An arginine juts from a helix of the target, a bacterial VapC family toxin of a type II toxin-antitoxin system, offering both a positive charge and a long side chain to lean on. An 88-residue minibinder lies beside it. The structures and binding effects described here are all computed, and none has been measured.

The target: MTNRLFIDTGFALSLAFASNIHYAKAVELEQEILRQQARLVTTHAVLTEIGNALSREKYRAAAARLLQGFENNPMVEIVPVTSDLYAKAFVLYRQRPDKCWGMTDCISFVVMHEQSITEALAHDIDFEQAGFTALLR

The starting binder: MEELIKKFDKLSEKVFKFIKKGGDDKKAKKLYGIALLLFGLGLIKILAEDDDDDDDDDESKKIKKKALKDMKEAYKLLKEAYKIFKKQ

Folding the sequences together gives this model.
């Protein structure tokens, strides 16, 4: 793996739930990230998706700690979704009706392209379709 | 488990204050980052297993035991980060 990786929602959720089919691979990748001291990049759109997925009362306090962990982790860069970033992603979203790419994925692809990040901690085929490597596949 | 959470949060705030004041030791920052991730994920893993309808099966107990071990390890890493920053 390279030394800068993009974090997708699927990675965080795969790690959080041992019943997830990608859990074992996500744990392996987590160990490799720690061993190599890789730098991580994500977006507030991804964090929003994680927060939504863990929104049940049972998970609420733990999810808040996880999100605070991302915000306070110096190894993680969190890219805000500015109007400029959103506009660039929206161009991609409109121009690829042949793909099932959601807006969050389009935002991720713009960030990855602009920061020259080629590998994502993700299982979604959209990342491969966009020309990136999805490490959970 | 509540006691560990309180201890972790208290120490995490102390470490964060060093970073906010300009603490920039690379090893200490990385230990802090690993600690935050390991602790947060460990807690969610325990809660997800408690949501399971079963129970007390051996596999669920193993997952929760490992998650708690990870949270305790996170606290040790956080203490190490704090010691590094405090020497500066």
């Amino acid at each position: 793996m390279t030394n800068r990786l993009f974090i997708d929602t699927g990675f965080a959720l795969s790690l959080a739930f041992a019943s997830n089919i990608h859990y074992a691979k996500a744990v392996e990748l987590e160990q490799e990230i720690l061993r190599q001291q890789a730098r991580l990049v994500t977006t507030h759109a991804v964090l929003t998706e994680i927060g939504n997925a863990l929104s049940r009362e049972k998970y609420r306090a733990a999810a808040a700690r996880l999100l605070q962990g991302f915000e306070n982790n110096p190894m993680v860069e969190i890219v805000p979704v500015t109007s400029d970033l959103y506009a660039k992603a929206f161009v991609l979203y409109r121009q690829r009706p042949d793909k099932c790419w959601g807006m969050t994925d389009c935002i991720s692809f713009v960030v990855m392209h602009e920061q020259s990040i080629t590998e994502a901690l993700a299982h979604d085929i959209d990342f491969e379709q966009a020309g990136f490597t999805a490490l959970l596949r | 488990m509540e006691e560990l959470i309180k201890k972790f949060d208290k120490l995490s705030e102390k470490v964060f204050k060093f970073i906010k004041k300009g603490g920039d030791d690379k090893k200490a920052k990385k230990l802090y980052g690993i600690a935050l991730l390991l602790f947060g994920l460990g807690l969610i893993k325990i809660l997800a297993e408690d949501d399971d309808d079963d129970d007390d099966d051996d596999e669920s107990k193993k997952i929760k035991k490992k998650a708690l071990k990870d949270m305790k390890e996170a606290y040790k890493l956080l203490k190490e980060a704090y010691k590094i920053f405090k020497k500066q």

That arginine, the target's Arg65, forms a salt bridge with Asp9 on the binder's first helix. Most other contacts come from the binder's second helix, which runs from the target's Pro74 and Met75, past Leu66 and Ala16, to Arg56 and Lys58. Each mutant is built on the best design so far and compared with it.

The short version for D9Q, I44Y and I63F: likely much worse binding. No reliable complex emerges. Previously, the binder's Asp9 paired with the target's Arg65, Ile44 sat against its Ala16, Ala62 and Leu66, and Ile63 touched its Ala18. Losing a charge could hurt, as could crowding in aromatic rings, but these effects can't be separated.

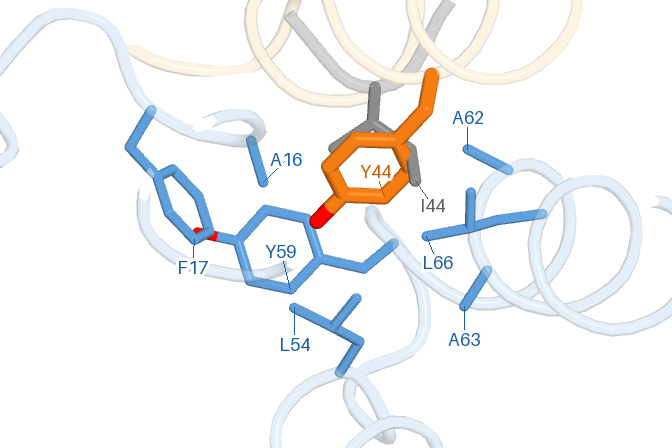
I44Y beside the target's Ala16, Phe17, Ala62 and Leu66, with the old side chain gray, the new one orange and target residues blue. In every panel, a dashed line is a polar contact in that particular model; a bond that most other predictions lack is treated as absent in the text.

I34V likely makes the binder neither tighter nor looser. Valine, one carbon smaller, still reaches the target's Leu34 from the second helix, so the extra carbon seems to add little. Isoleucine stays.

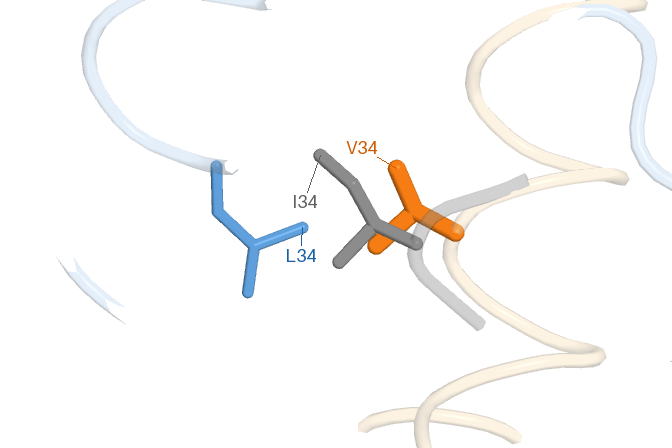
I34V next to the target's Leu34.

The modeled complex suggests that L36W tightens binding. Leucine lay against the target's Gly69, Asn72 and Asn73, whereas tryptophan rests on Arg65 and Gln68, long side chains that plausibly suit a broad ring. The binder's Phe39, Leu41 and Ile44 also pick up the target's Arg65, Ala16 and Phe17 respectively, though Ile34 loses its contact. This becomes the best design so far.

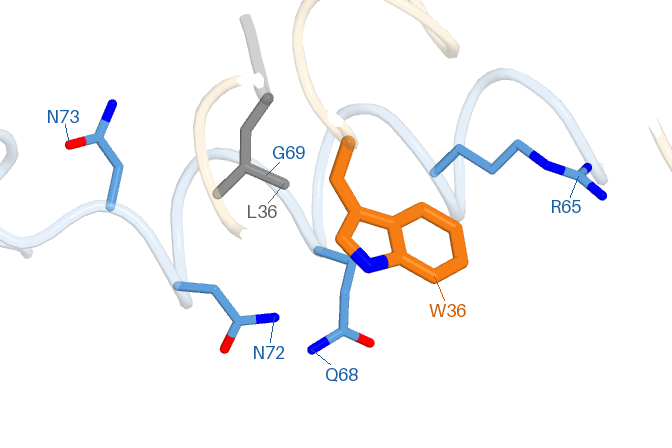
L36W with the target's Arg65, Gln68, Gly69, Asn72 and Asn73.

Modeling suggests that with F8W, K29R and K30D, the binder loses affinity. Its position 8 makes no lasting contact either way, and Arg29 settles on the target's Pro74, which lysine only grazed. Asp30 trades packing against the target's Pro74 and Met75 for a salt bridge with Arg39. Meanwhile the binder's Trp36 leaves the target's Arg65 and Gln68, perhaps costing more than the new contacts repay. All three mutations are dropped.

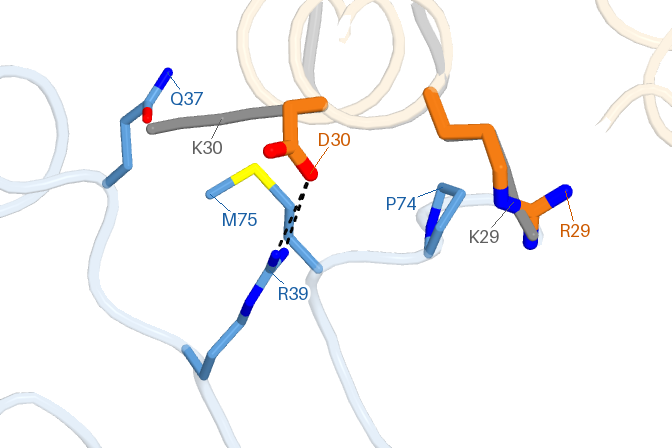
K30D and K29R near the target's Gln37, Arg39, Pro74 and Met75, with the old binder laid onto the new pose.

Should the binder carry D9K and L37W, its affinity is predicted to fall. Lysine gives up the salt bridge to the target's Arg65. At binder position 37, leucine touched the target's Gly69 and Phe70, while tryptophan reaches Phe11 and Phe70 and hydrogen bonds to Glu30. The binder's Ile44 also slips off the target's Phe17. The charge reversal or the added bulk could be responsible, and neither is kept.

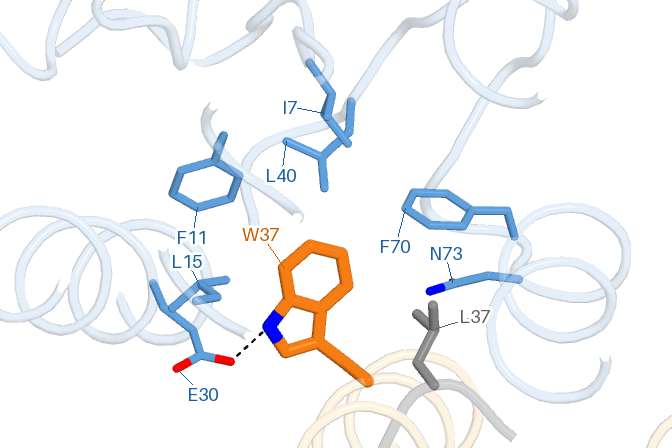
L37W among the target's Phe11, Leu15, Glu30 and Phe70.

For G33Q, L43P and I63L, the short version is likely worse binding. The binder's Gln33 reaches the target's Met75, where glycine only skimmed the nearby surface, and Leu63 keeps the contact with its Ala18. Pro43 largely loses leucine's hold on the target's Ala62. Proline cannot donate a backbone hydrogen bond, so a disturbed second helix is one plausible cause. The mutant is set aside.

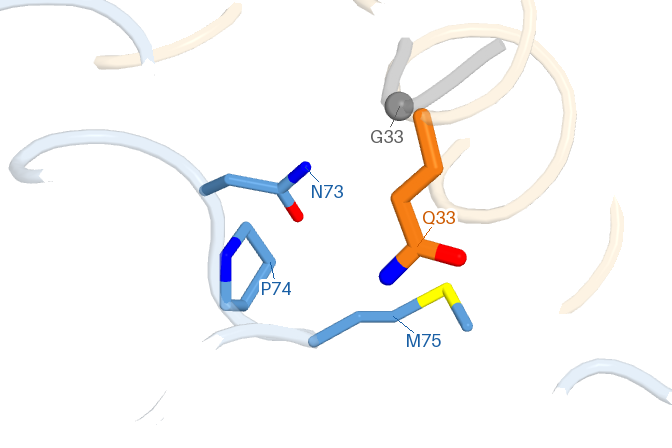
G33Q by the target's Asn73, Pro74 and Met75, with the old binder laid onto the new pose.

L41T with D51N likely makes a looser binder. Its Leu41 nestled against the target's Leu15, Ala16 and Leu66, a greasy patch that the shorter, polar threonine hardly reaches. Neutral Asn51 gives up aspartate's salt bridges to the target's Arg56 and Lys58. Packing and charge pairing go together here, so their shares are unclear, and both original residues stay.

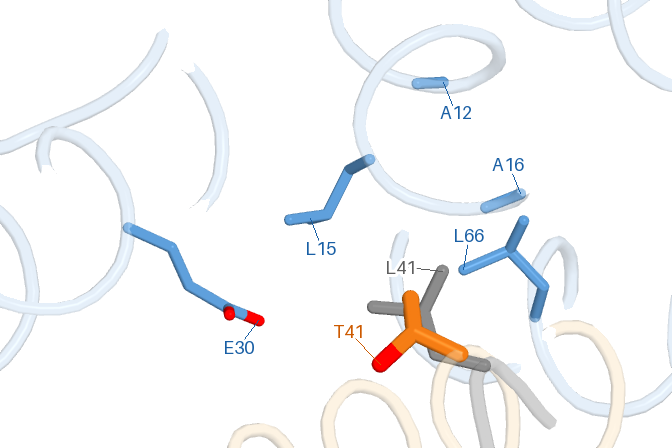
L41T facing the target's Leu15, Ala16, Glu30 and Leu66.

The model suggests that L37R, I44L, K45Q and A48R together loosen binding sharply, and it finds no trustworthy pose. The original residues covered a largely hydrophobic stretch of the target: Leu37 on Gly69 and Phe70, Ile44 on a pocket including Phe17, Leu54 and Tyr59, Lys45 on Ala16 and Tyr23, and Ala48 on Phe17. Long, charged arginines probably fit badly there, though no single mutation can be blamed. None is retained.

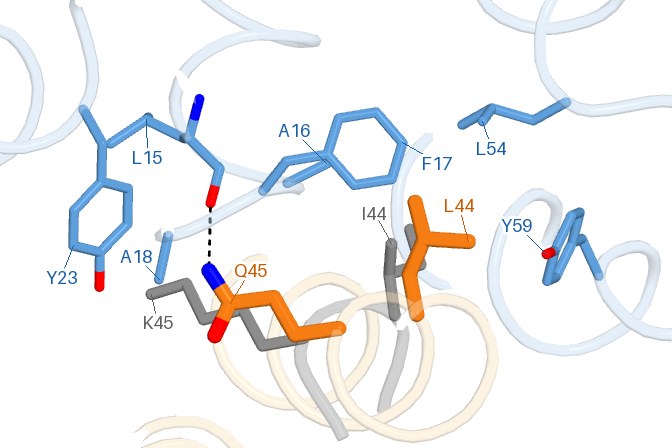
I44L and K45Q near the target's Ala16, Phe17, Tyr23, Leu54 and Tyr59.

With F16Q and K26F, the binder gains affinity in the model. Its position 16, on the first helix, has no stable contact before or after. Near the start of the second helix, Phe26 covers the target's Pro74 and Met75, where lysine only brushed Pro74, and the binder's Leu37 adds the target's Leu66. A ring on those nonpolar side chains is an appealing explanation, though it isn't tested alone. Both mutations carry forward.

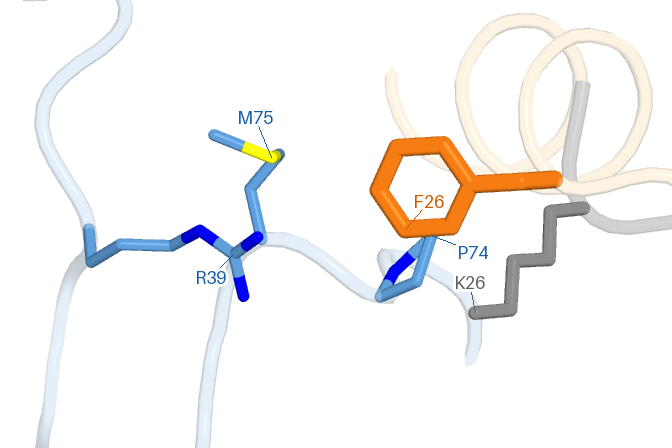
K26F beside the target's Arg39, Pro74 and Met75.

Give the binder I34T, L37I, K45T and D53P, and its affinity is expected to rise. Thr34 hydrogen bonds to the target's Asn73, which isoleucine scarcely met, and Thr45 replaces lysine's packing on the target's Ala16 with a hydrogen bond to its backbone. Ile37 keeps leucine's target partners, Leu66, Gly69 and Phe70, while loop position 53 remains out of steady contact. The short hydroxyl side chains may help, but credit belongs to the set, now the best design so far.

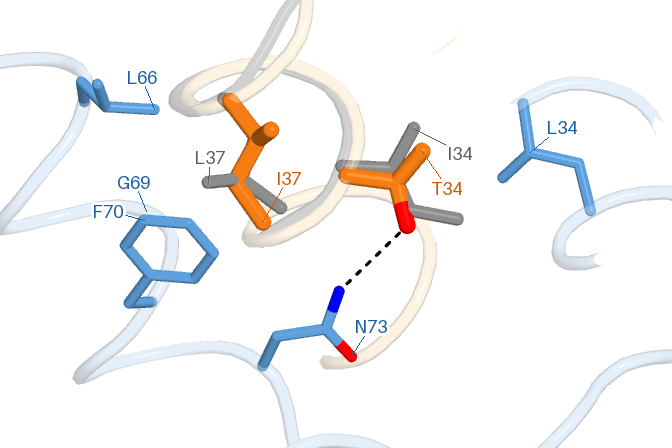
L37I and I34T with the target's Leu34, Leu66, Gly69, Phe70 and Asn73.

The short version for F39Y: likely worse binding. Both rings lie against the target's Arg65, so the contacts don't explain why adding a hydroxyl hurts. The binder keeps Phe39.

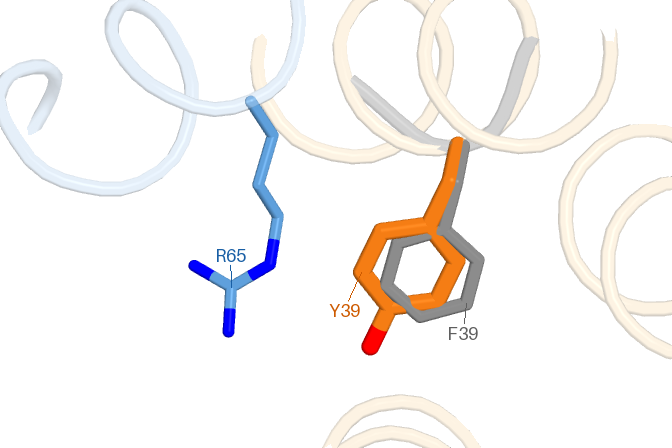
F39Y against the target's Arg65.

F26R with K30E likely leaves binding about where it was. The binder's Arg26 loses the target's Met75 but stays on Pro74 and hydrogen bonds to its backbone, while coming near the like charge of Arg39. Glu30 keeps lysine's packing on the target's Pro74 and Met75 but not the hydrogen bond to Gln37. Gains and losses may cancel, and the pair is not adopted.

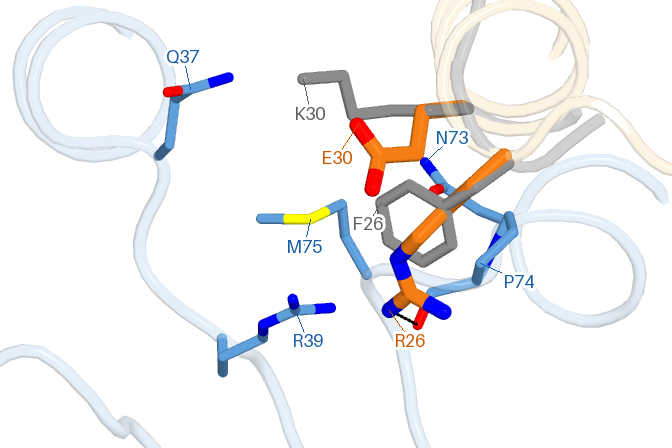
K30E and F26R around the target's Gln37, Arg39, Pro74 and Met75.

The modeled complex suggests that F26L with K66R loosens binding. The binder's Leu26 holds the target's Pro74 but loses Met75. On the third helix, Arg66 hydrogen bonds to the target's Tyr23, which lysine hardly reached. Leucine may cover too little while lacking the backbone bond that Arg26 offered, but K66R could also be at fault. Neither stays.

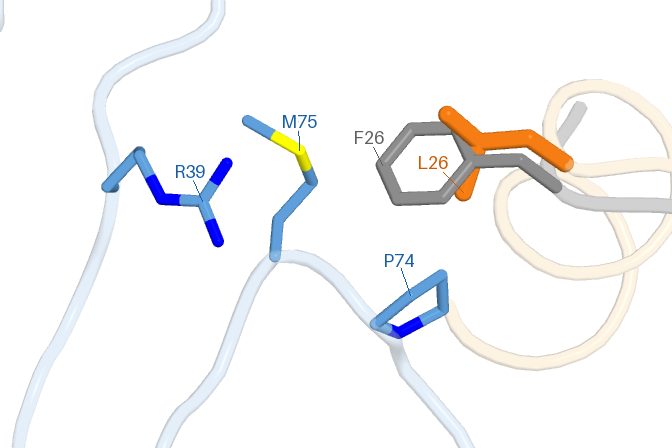
F26L near the target's Arg39, Pro74 and Met75.

Modeling suggests that with D51G, the binder retains its affinity. Glycine abandons the salt bridges to the target's Arg56 and Lys58, so these seem worth little, perhaps because water competes for charges at the rim. That points tentatively to L41T in the earlier L41T and D51N mutant. With nothing gained, Asp51 remains.

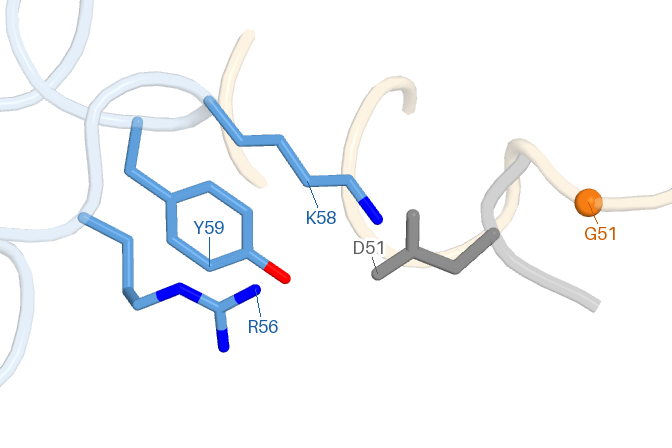
D51G beside the target's Arg56, Lys58 and Tyr59.

Should the binder carry W36Q, L38I and D51E, its predicted affinity rises. Gln36 gives up tryptophan's contact with the target's Arg65, keeps Gln68, adds Gly69 and hydrogen bonds to Asn72. Ile38, like leucine, only skims the target, and Glu51 preserves aspartate's salt bridges. An amide suited to polar neighbors is the most visible difference, though its effect isn't isolated. All three join the best design so far.

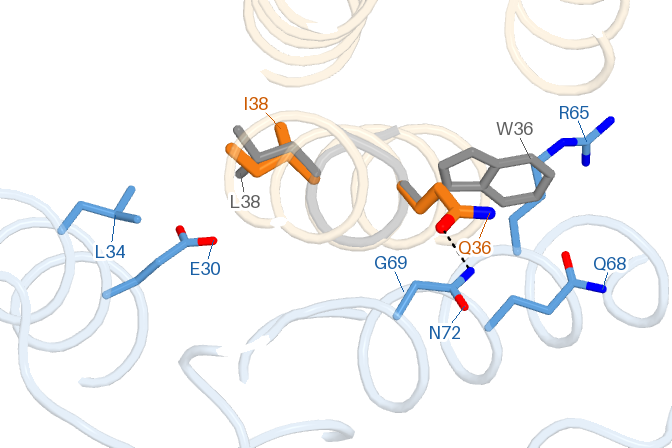
W36Q and L38I with the target's Glu30, Leu34, Gln68, Gly69 and Asn72.

For E49P, the short version is likely worse binding. Glutamate only brushed the target's Ala18 and Ser19, and proline makes no lasting contact. Yet the binder's Ala48 comes off the target's Tyr59, and Glu51 loses its salt bridges. Since those bridges looked dispensable earlier, a wider distortion of the second helix seems the likelier cause. Glutamate stays.

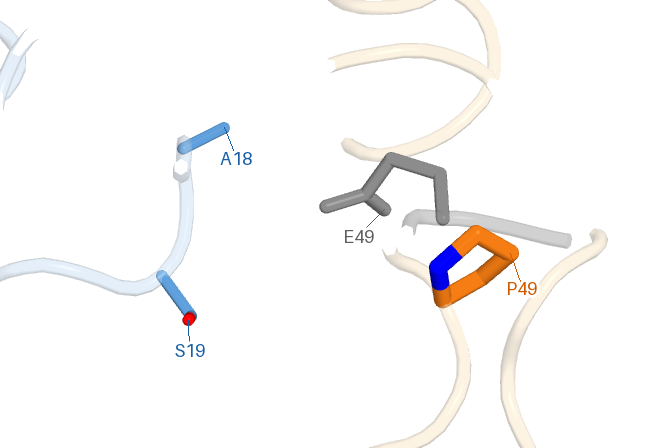
E49P near the target's Ala18 and Ser19.

D25F with G40S likely makes the binder looser. Its loop position 25 has no steady contact either way. Ser40 presses on the target's Arg65 and Leu66 and hydrogen bonds to the backbone of Ala62 and Leu66, all of which glycine only grazed. But the binder's Gln36 loses the target's Gln68 and Asn72, and Phe39 loses Arg65. Even serine may wedge the helices apart here, and the pair is dropped.

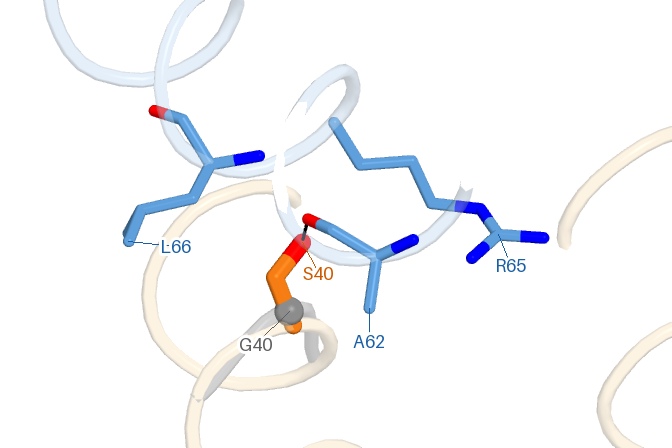
G40S facing the target's Ala62, Arg65 and Leu66.

The modeled complex suggests that F39E does not change binding. Despite its opposite charge, glutamate only brushes the target's Arg65, where phenylalanine lay against it. The ring thus seems dispensable, leaving tyrosine's penalty unexplained. Phe39 stays.

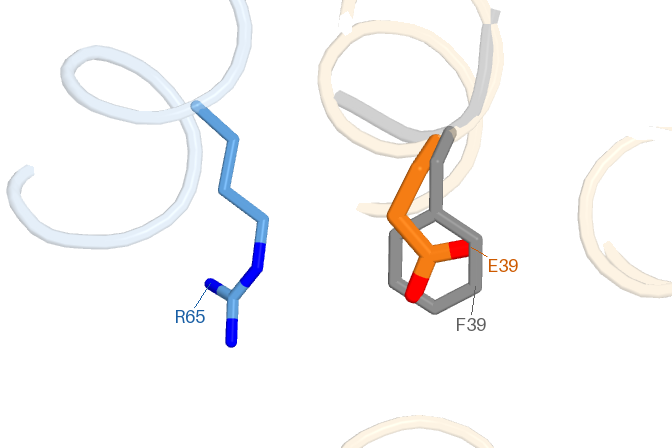
F39E beside the target's Arg65.

The best design overall is the one that took up W36Q, L38I and D51E, and it also carries F16Q, K26F, I34T, L37I, K45T and D53P. It is predicted to bind far better than the start, with a confidently modeled interface.

Its sequence: MEELIKKFDKLSEKVQKFIKKGGDDFKAKKLYGTAQIIFGLGLITILAEDEDPDDDDDESKKIKKKALKDMKEAYKLLKEAYKIFKKQ

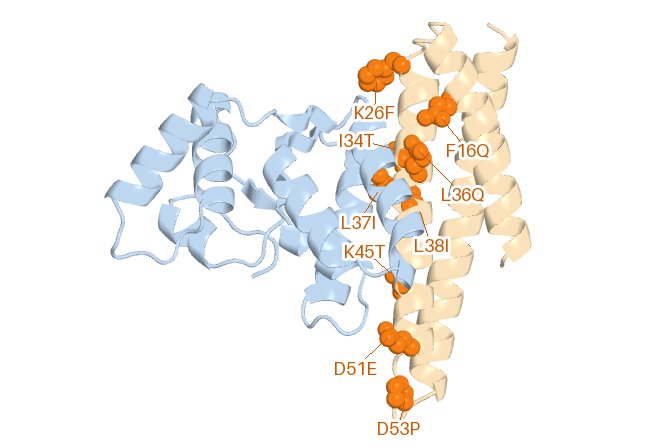
The whole final complex, with the target pale blue, the binder pale orange and side chains that differ from the start as orange spheres.

For this target, the predictions favor an unbroken helix with a hydrophobic middle. The binder's Ile37 and Leu41 cover the target's Leu15, Leu66 and Phe70, while Ile44, Leu47 and Ala48 cover the region around Phe17 and Tyr59. Aliphatic side chains suit these positions, with glycine at 40 leaving room for a close approach.

Around that core, the favored design uses neutral hydrogen bonders: Thr34 to the target's Asn73, Gln36 to its Asn72 and Thr45 to its Ala16 backbone. The binder's Phe26 and Lys30 cover the target's Pro74 and Met75, and Asp9 pairs with its Arg65. Most of these preferences come from grouped mutations, so they are individually uncertain. The acid at binder position 51 and the ring at 39 appear optional.

The predictions argue against proline within the contact helix and tyrosine at 39 and, more tentatively, against bulky or charged residues in the core, a small polar one at 41, a side chain at 40 and losing the acid at 9. A new hydrogen bond or salt bridge is no guarantee of better predicted binding, especially when neighboring contacts are lost along the way.